Mutating a minibinder against a bacterial cyclic nucleotide-binding domain

The target is a bacterial protein containing a cyclic nucleotide-binding domain.

Target sequence: MNINKDLHNLISEIPVFQGFDAEDTEILSQYLFPKELPMDGIVCKEGQHGSFLSFVVSGKLDIIKTVDNKEVIISTISRGDSLGEMALIDGLTRSATVRACNDSTILILRRDSFNTLLEKHPQVGIKILKGVARLLSLNLRKASAQITTYMTMAQ

Starting minibinder, 77 residues: DLLEGFLDEMEEYFDSEEDRKEFRKALREFVKRPGLTKGDQDAFIEEMKKYVEEEIQEDFTNDMELFFEFWTWRASQ

In silico complex, binder last:
Amino acid sequence: MNINKDLHNLISEIPVFQGFDAEDTEILSQYLFPKELPMDGIVCKEGQHGSFLSFVVSGKLDIIKTVDNKEVIISTISRGDSLGEMALIDGLTRSATVRACNDSTILILRRDSFNTLLEKHPQVGIKILKGVARLLSLNLRKASAQITTYMTMAQ
Amino acid sequence: DLLEGFLDEMEEYFDSEEDRKEFRKALREFVKRPGLTKGDQDAFIEEMKKYVEEEIQEDFTNDMELFFEFWTWRASQ
Repeated sequence: MNINKDLHNLISEIPVFQGFDAEDTEILSQYLFPKELPMDGIVCKEGQHGSFLSFVVSGKLDIIKTVDNKEVIISTISRGDSLGEMALIDGLTRSATVRACNDSTILILRRDSFNTLLEKHPQVGIKILKGVARLLSLNLRKASAQITTYMTMAQ
Repeated sequence: DLLEGFLDEMEEYFDSEEDRKEFRKALREFVKRPGLTKGDQDAFIEEMKKYVEEEIQEDFTNDMELFFEFWTWRASQ
């Protein structure tokens, strides 16, 4: 996959990069690299140290958690989806295993690369941080609404 | 700058400043060598792993491997 040719098309599909123009994308491209995964290839395992954010270019990947020693697929992601946003922020352990369902390609932004990007191009880094914050805010609202629905005690 | 950013992130794997300095020196010299193979990378990781607590050696290895994938890919561009 030629990262520079496809990246402009992909950026419009990724919520983390909302507000990116062509110059922003060109800068970002210097900090990303592609990784190809075969069927059943592992992006990360639950419990591992979180050191990178990923974006799906092609293929499908399952988000898997272990419950009572059994694998449970909690969602499936595809082109335009991101995973591991919190790794850029805190670097804590992965909350789920991510495994390719078929031949897949992802783009990787390593946390150390992002920190260098933030230092060298703070205006681009700020846009990414706002995108991550927005995504985390939306996910928190969804989780809160689901909890409220399941509980008998209303706030 | 990308190398230095990676070195800064890797400091957490080493308990002493002496080990951190040794790692920084070793990696800077390693990446300058032409014709490095996957085997050379693996040998470097195994040698540096000796300075890392056993409990986090797998995380260290994963981070180093991903860095070398990035470094190799970038060099081919």

The target's site combines strand residues (Phe33, Pro34, Lys35, Phe52, Ile108, Arg110), loop residues (Leu32, Gln48, His49, Ser51) and helical residues (Ile3, Gln30, Tyr31 and several from Arg111 to Lys120). The binder meets it with helices 1 and 4. Each step mutates the parent, the best design so far, and is judged against it. All structures and binding effects here come from computation rather than measurement.

Step 1, Y13R with E69R, is predicted to be severely damaging. In the parent, the binder's Tyr13 only grazes the target's His49, while Glu69 rests on Phe33 and forms a salt bridge with Lys35. The variant has no reliable pose. Placing a positive arginine beside that lysine is a plausible cause, though the mutations are not tested separately.

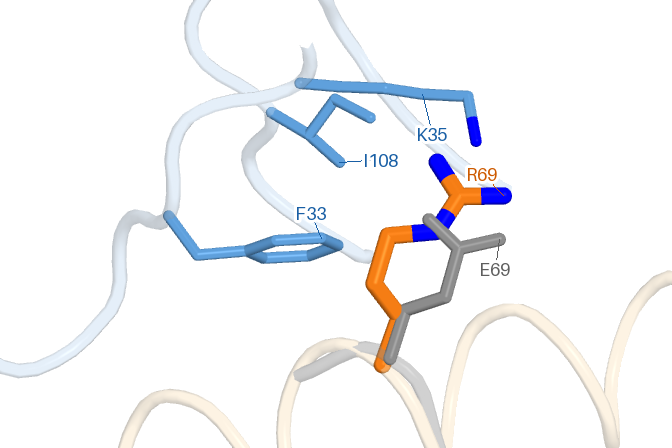
E69R overlaid on the parent's pose, with the old side chain gray, the new one orange and the target's Phe33, Lys35 and Ile108 blue. Each close-up shows one of several predicted models, with close polar atoms joined by dashes; the text counts only contacts that most of the models share.

Step 2 combines L2F, E12L and D59S, and the prediction is again heavily damaging. The parent's Leu2 lies against the target's Tyr31, Ser113 and Thr116, Asp59 hydrogen-bonds to the target's His49 backbone, and Glu12 has no lasting contact. No convincing complex emerges. Phenylalanine may crowd the leucine's niche, or serine may be too short to reach the loop.

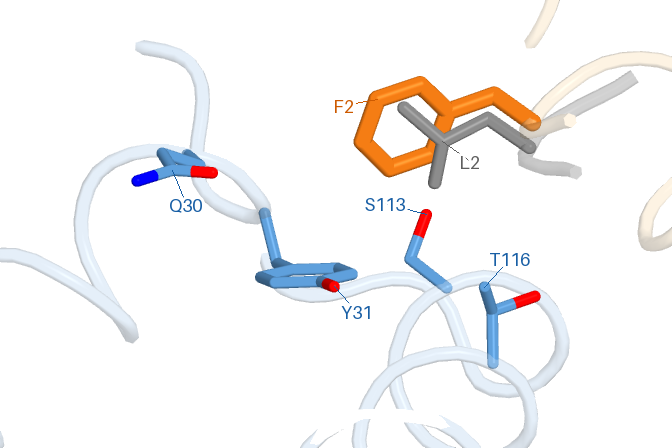
L2F beside the target's Gln30, Tyr31, Ser113 and Thr116.

In step 3, D63N, L66F and R74P are predicted to be severely damaging. All alter contacts of helix 4: Asp63 hydrogen-bonds to the target's Ser51, Leu66 nestles among Phe33, Phe52, Ile108 and Arg110, and Arg74 bonds to the Gln30 backbone. The variant cannot be placed with confidence. Proline lacks arginine's donors and tends to break helices, making it one suspect.

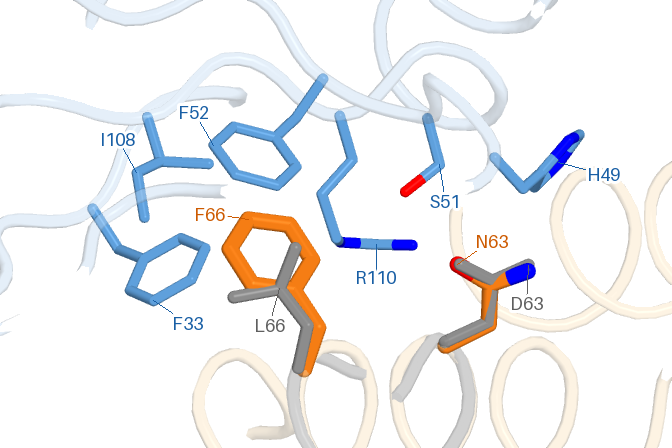
L66F and D63N overlaid on the parent's pose, near the target's Phe33, His49, Ser51, Phe52, Ile108 and Arg110.

Step 4 brings E9Q, D59S and F70V, with a strongly damaging predicted effect. The binder's Glu9 had paired with the target's Arg111 and contacted Asp112 and Asn115, and Phe70 had covered Phe33 and Arg110. With no dependable pose, the cause stays open. D59S recurs from step 2, and β-branched valine is also a poor helix former.

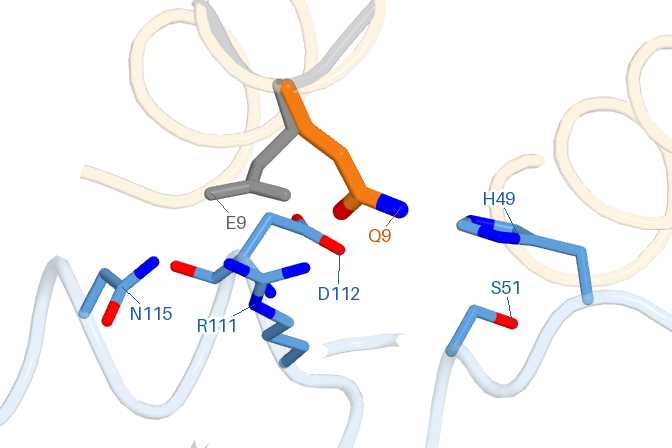
E9Q overlaid on the parent's pose, near the target's Arg111, Asp112 and Asn115.

E9W and F67S, in step 5, are predicted to be very damaging. Tryptophan puts a bulky ring where the binder's Glu9 met charged and polar target groups. Phe67 only brushed the target's Arg110, but it may support the binder's own fold in a way serine cannot. The binding mode is too uncertain to distinguish these explanations.

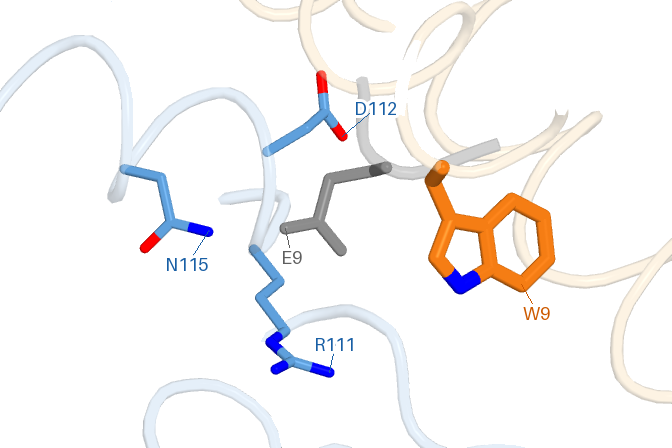
E9W overlaid on the parent's pose, beside the target's Arg111, Asp112 and Asn115.

Step 6 pairs F67Y with F70A and is predicted to be advantageous. Tyr67 grazes the target's Arg110 as phenylalanine did. Ala70 keeps the contact with Phe33 but leaves Arg110, and the binder's Arg74 gains a hydrogen bond to the target's Leu32 backbone. Removing a large ring may let helix 4 settle more comfortably, although the hydroxyl at 67 could also contribute. Both mutations pass into the new parent.

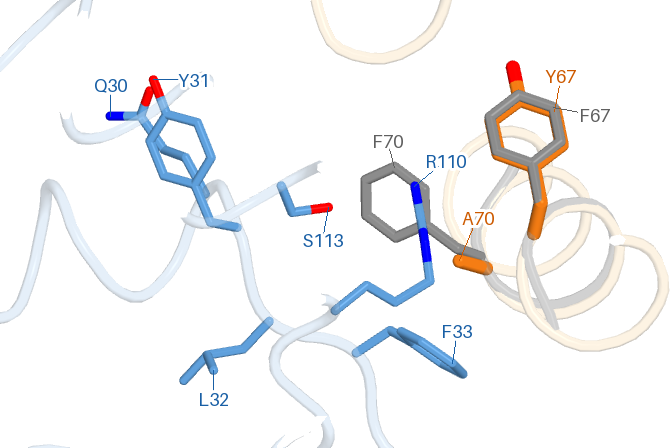
F70A and F67Y near the target's Tyr31, Leu32, Phe33 and Arg110.

For step 7, G5D, E58Q and R74L, the predicted effect is severely damaging, and no trustworthy pose remains. The parent's Gly5 lies at the edge of the target's Asp112 and Thr116, and Glu58 skims Gln48. Leucine cannot replace Arg74's hydrogen bonds to the target backbone at Gln30 and Leu32, and an aspartate at 5 may be repelled by Asp112.

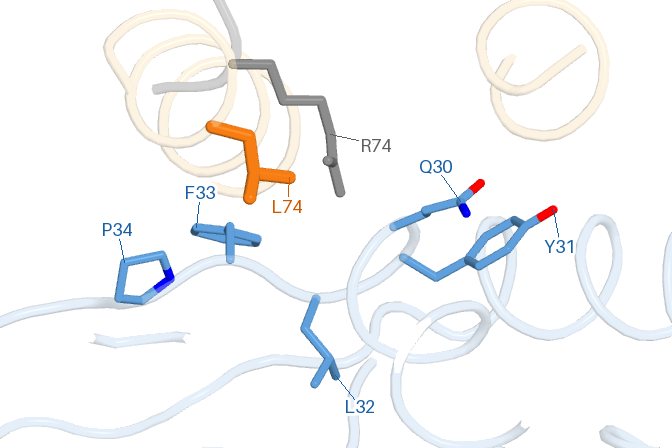
R74L overlaid on the parent's pose, along the target's Gln30 to Pro34.

Step 8 introduces E69W and W73I, predicted to be highly damaging together. The binder's Glu69 had lain against the target's Phe33 and paired with Lys35, while Trp73 had covered Phe33 and Pro34. The variant finds no clear placement. A tryptophan one turn earlier probably makes up for neither the lost charge nor the lost ring at 73.

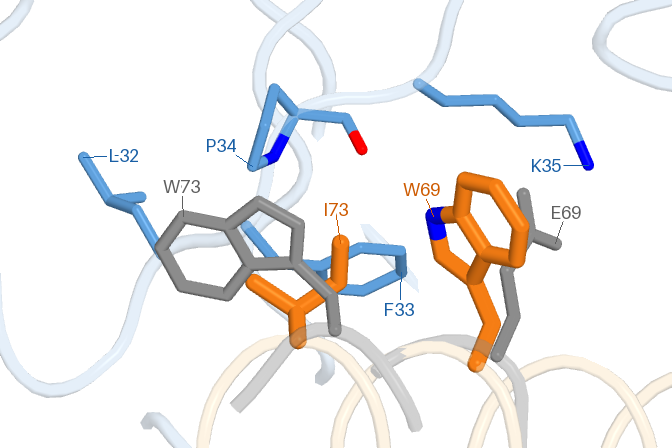
E69W and W73I overlaid on the parent's pose, by the target's Leu32, Phe33, Pro34 and Lys35.

With F6M, D59H and R74Q, step 9 is predicted to be severely damaging too. In the parent, these positions contact the target's Asp112, His49 and the Gln30 and Leu32 backbone, respectively. Glutamine can donate hydrogen bonds but has less reach than arginine, and histidine removes the charge at 59. Without a credible pose, no single mutation can be blamed.

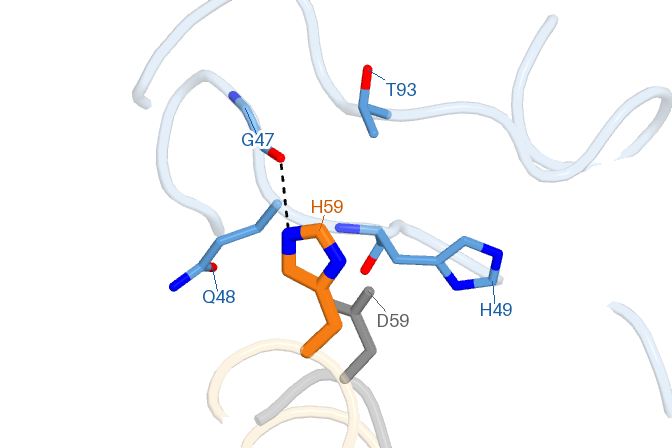
D59H near the target's Gly47, Gln48, His49 and Thr93.

Step 10, D1S, E11D and K32Q, is predicted to be tolerated, with essentially no change. The binder's positions 11 and 32 have no persistent target contact before or after. Ser1 brushes the target's Thr116, as Asp1 did, and also Lys120. The binder's Glu9 regains a hydrogen bond to Asn115 without evident benefit. The parent is retained.

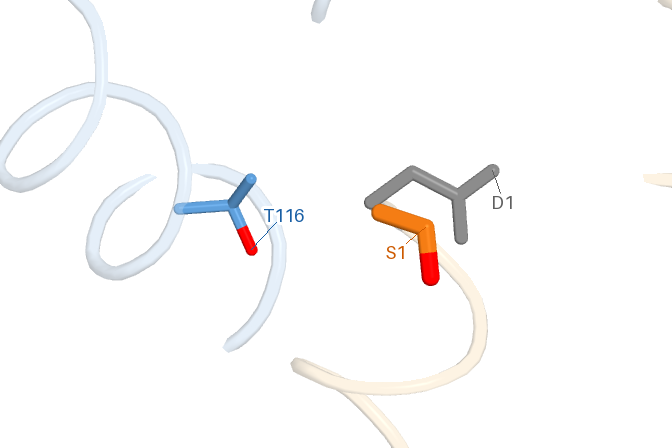
D1S beside the target's Thr116.

The mutations of step 11, R20K, A70E and T72N, are predicted to be advantageous. Positions 20 and 72 stay clear of the target. Glu70 keeps alanine's contact with the target's Phe33 and adds a salt bridge to Arg110, and the binder's Tyr67 now leans on that arginine too. Glutamate suits this spot, with methylenes for the ring and a carboxylate for the positive charge. A70E is the likeliest contributor, though it is not isolated. All three are carried forward.

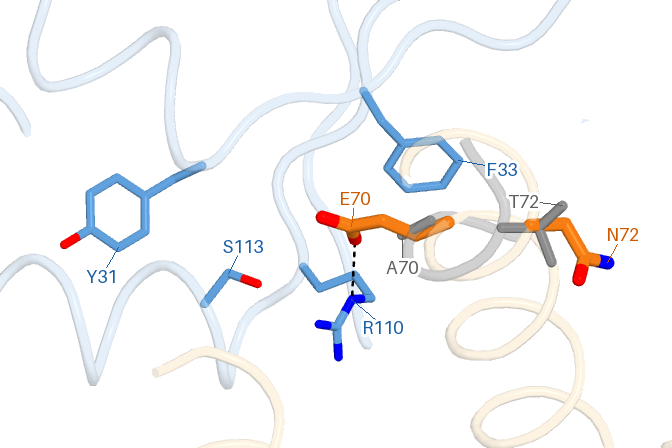
A70E and T72N, with the target's Tyr31, Phe33, Arg110 and Ser113.

Step 12 makes L2V, F6Y and E69D, which are predicted to be plainly damaging. Val2 gives up leucine's packing on the target's Tyr31 and Ser113 for glancing contacts nearby. Tyr6 still meets Asp112. Asp69 preserves the salt bridge to Lys35 but no longer packs against it or Phe33. The shorter side chains at 2 and 69 suggest that reach matters even when the chemistry is conserved.

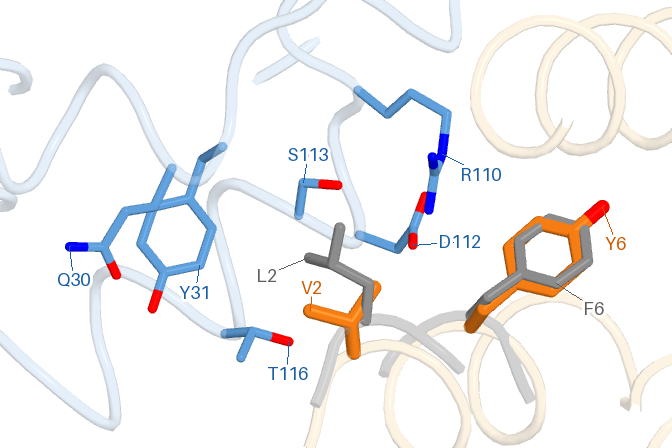
L2V and F6Y near the target's Tyr31, Arg110, Asp112, Ser113 and Thr116.

A severely damaging result is predicted for step 13, F6Q with Y13T. Gln6 exchanges the ring's packing on the target's Asp112 for a hydrogen bond to Arg110, and Thr13 loses a faint contact with His49. Elsewhere, the binder's Leu2 leaves Ser113, Asp63 loses a hydrogen bond to His49, and Tyr67 comes off Arg110. Such scattered losses suggest that one or both aromatics help hold the helices in position.

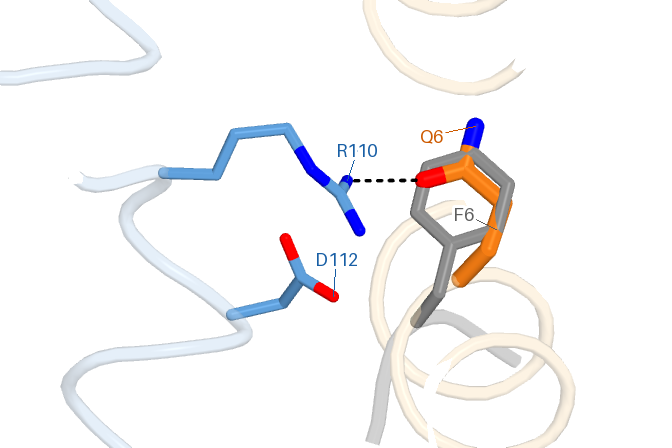
F6Q beside the target's Arg110 and Asp112.

Step 14 combines D1S and E9K and is predicted to be tolerated, about level with the parent. Ser1 remains marginal, skimming the target's Thr116. Where Glu9 paired with the target's Arg111, Lys9 pairs with Asp112, against which it still packs. These oppositely charged neighbours apparently offer a partner for either sign. Neither mutation is kept.

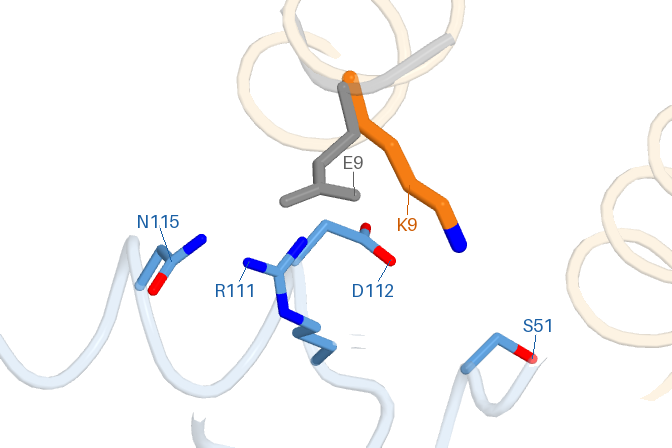
E9K near the target's Arg111, Asp112 and Asn115.

In step 15, L2K, Y67W and R74Y are predicted to be damaging. Trp67 still lies on the target's Arg110, and Tyr74 preserves the hydrogen bonds to the Gln30 and Leu32 backbone. Lys2, however, trades packing on Tyr31 and Ser113 for a bond to the Gln30 backbone, and the binder's Glu69 stops packing on Lys35. Lost packing may outweigh the new polar contact.

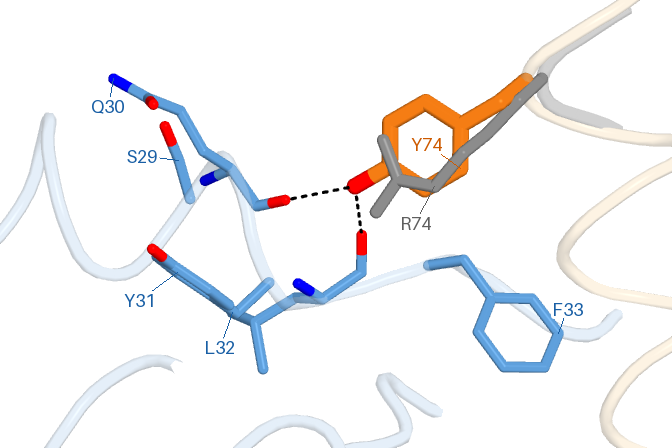
R74Y along the target's Ser29 to Phe33.

D1Y and D63V make up step 16, and the pair is predicted to be clearly damaging. Tyr1 moves from light contact with the target's Thr116 and Lys120 to a hydrogen bond with the Gln30 backbone. Val63 only grazes Ser51, whereas aspartate bonded to both it and His49. Setting a nonpolar group against this polar loop is the more evident cost.

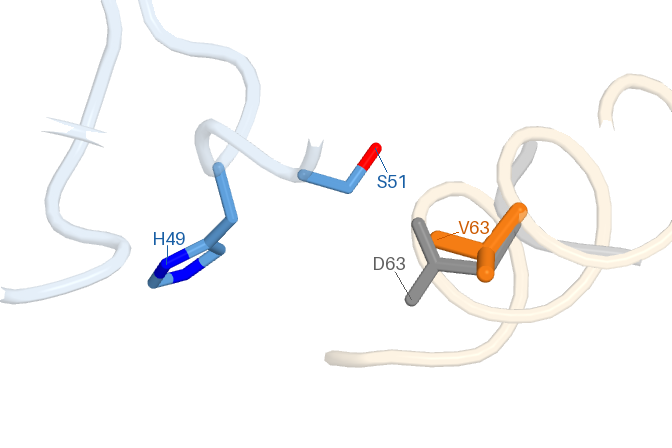
D63V beside the target's His49 and Ser51.

Step 17, E9K with Y67L, is predicted to be severely damaging. Lys9 again pairs with the target's Asp112, and Leu67 still touches Arg110. Yet the binder's Leu2 loses Tyr31 and Ser113, and Phe6 loses Asp112. Because E9K was tolerated alongside D1S, suspicion falls on Y67L: an aromatic at 67 may help position helix 1.

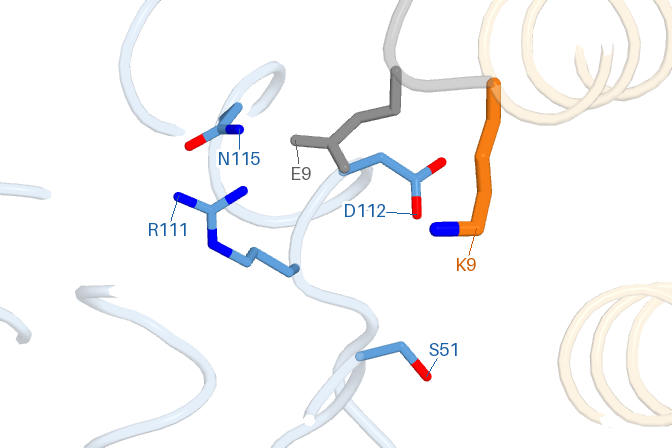
E9K with the target's Ser51, Arg111, Asp112 and Asn115.

The prediction for step 18, D1Y with W73M, is heavily damaging. Tyr1 this time has no stable target contact. Trp73 had spanned the target's Ile3, Phe33 and Pro34, but Met73 reaches only Phe33, and the binder's Glu69 slips off that ring. A narrow, flexible side chain seems a poor substitute for the broad indole, though D1Y, shared with step 16, may contribute.

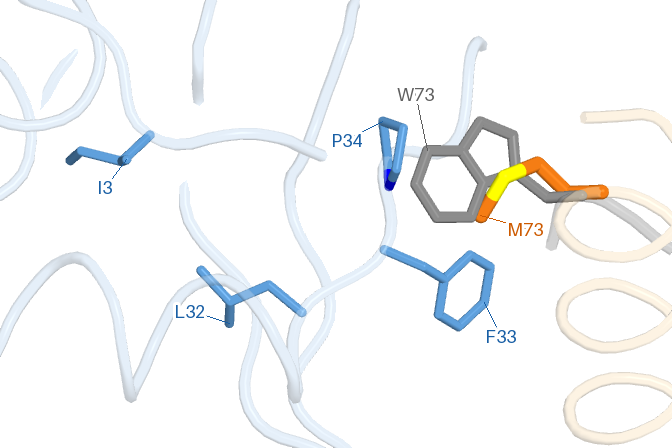
W73M near the target's Ile3, Leu32, Phe33 and Pro34.

Step 19 applies D63Q, L66F and E69Q and is predicted to be severely damaging. Gln63 contacts the target's His49 but loses Ser51. Phe66 keeps leucine's neighbours, and Gln69 reduces the packing and salt bridge to a hydrogen bond with Lys35. The binder's Glu58 and Asp59 gain contacts with the target's Lys45, Gln48 and His49, while Leu2 and Phe6 lose their packing. The larger residue at 66 may tilt the binder, lifting helix 1 away.

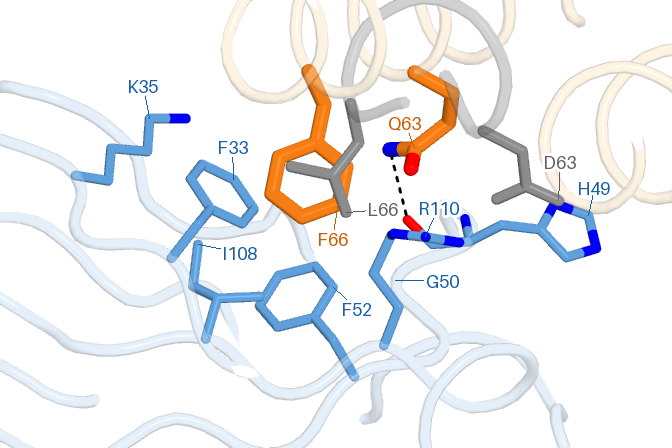
L66F and D63Q among the target's Phe33, His49, Phe52, Ile108 and Arg110.

The best design overall is that of step 11, which differs from the start by R20K, F67Y, F70E and T72N. It is predicted to bind far better than the starting design, with a confidently modelled interface.

Final sequence: DLLEGFLDEMEEYFDSEEDKKEFRKALREFVKRPGLTKGDQDAFIEEMKKYVEEEIQEDFTNDMELYFEEWNWRASQ

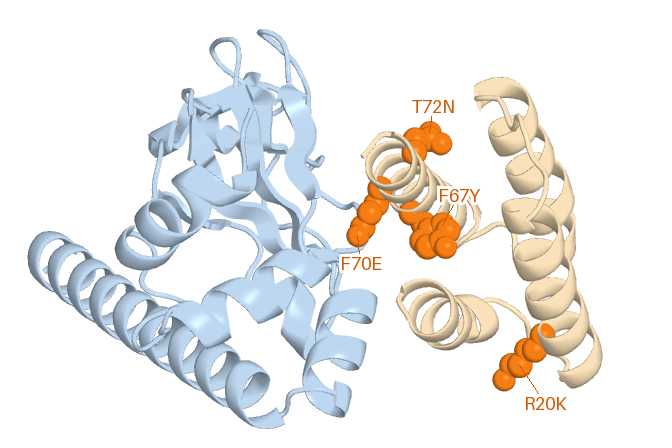
The final complex, with the target pale blue, the binder pale orange and side chains that differ from the start as orange spheres.

Since mutations came in groups, preferences at single positions are inferences. The predictions favor a helix 4 with a nonpolar centre and well-placed acids around it. Leu66 fits among the target's Phe33, Phe52, Ile108 and Arg110, and the broad Trp73 covers Ile3, Phe33 and Pro34. Glutamates at 69 and 70 rest on Phe33 while reaching Lys35 and Arg110, with an aromatic, Tyr67, alongside. Asp59 and Asp63 meet the target loop at His49 and Ser51, and a long donor such as Arg74 reaches the Gln30 and Leu32 backbone.

On helix 1, the predictions favor Leu2 against the target's Tyr31 and Ser113 and an aromatic at 6 against Asp112. Position 9 can carry either charge, and binder positions 1, 11, 20, 32 and 72 accept the polar substitutions tried. They disfavor designs that shorten, neutralize or reverse Glu69, shrink Trp73, enlarge Leu66, replace Asp59 or Asp63, or remove the rings at 6 and 67. A new hydrogen bond appears to be poor compensation for lost packing.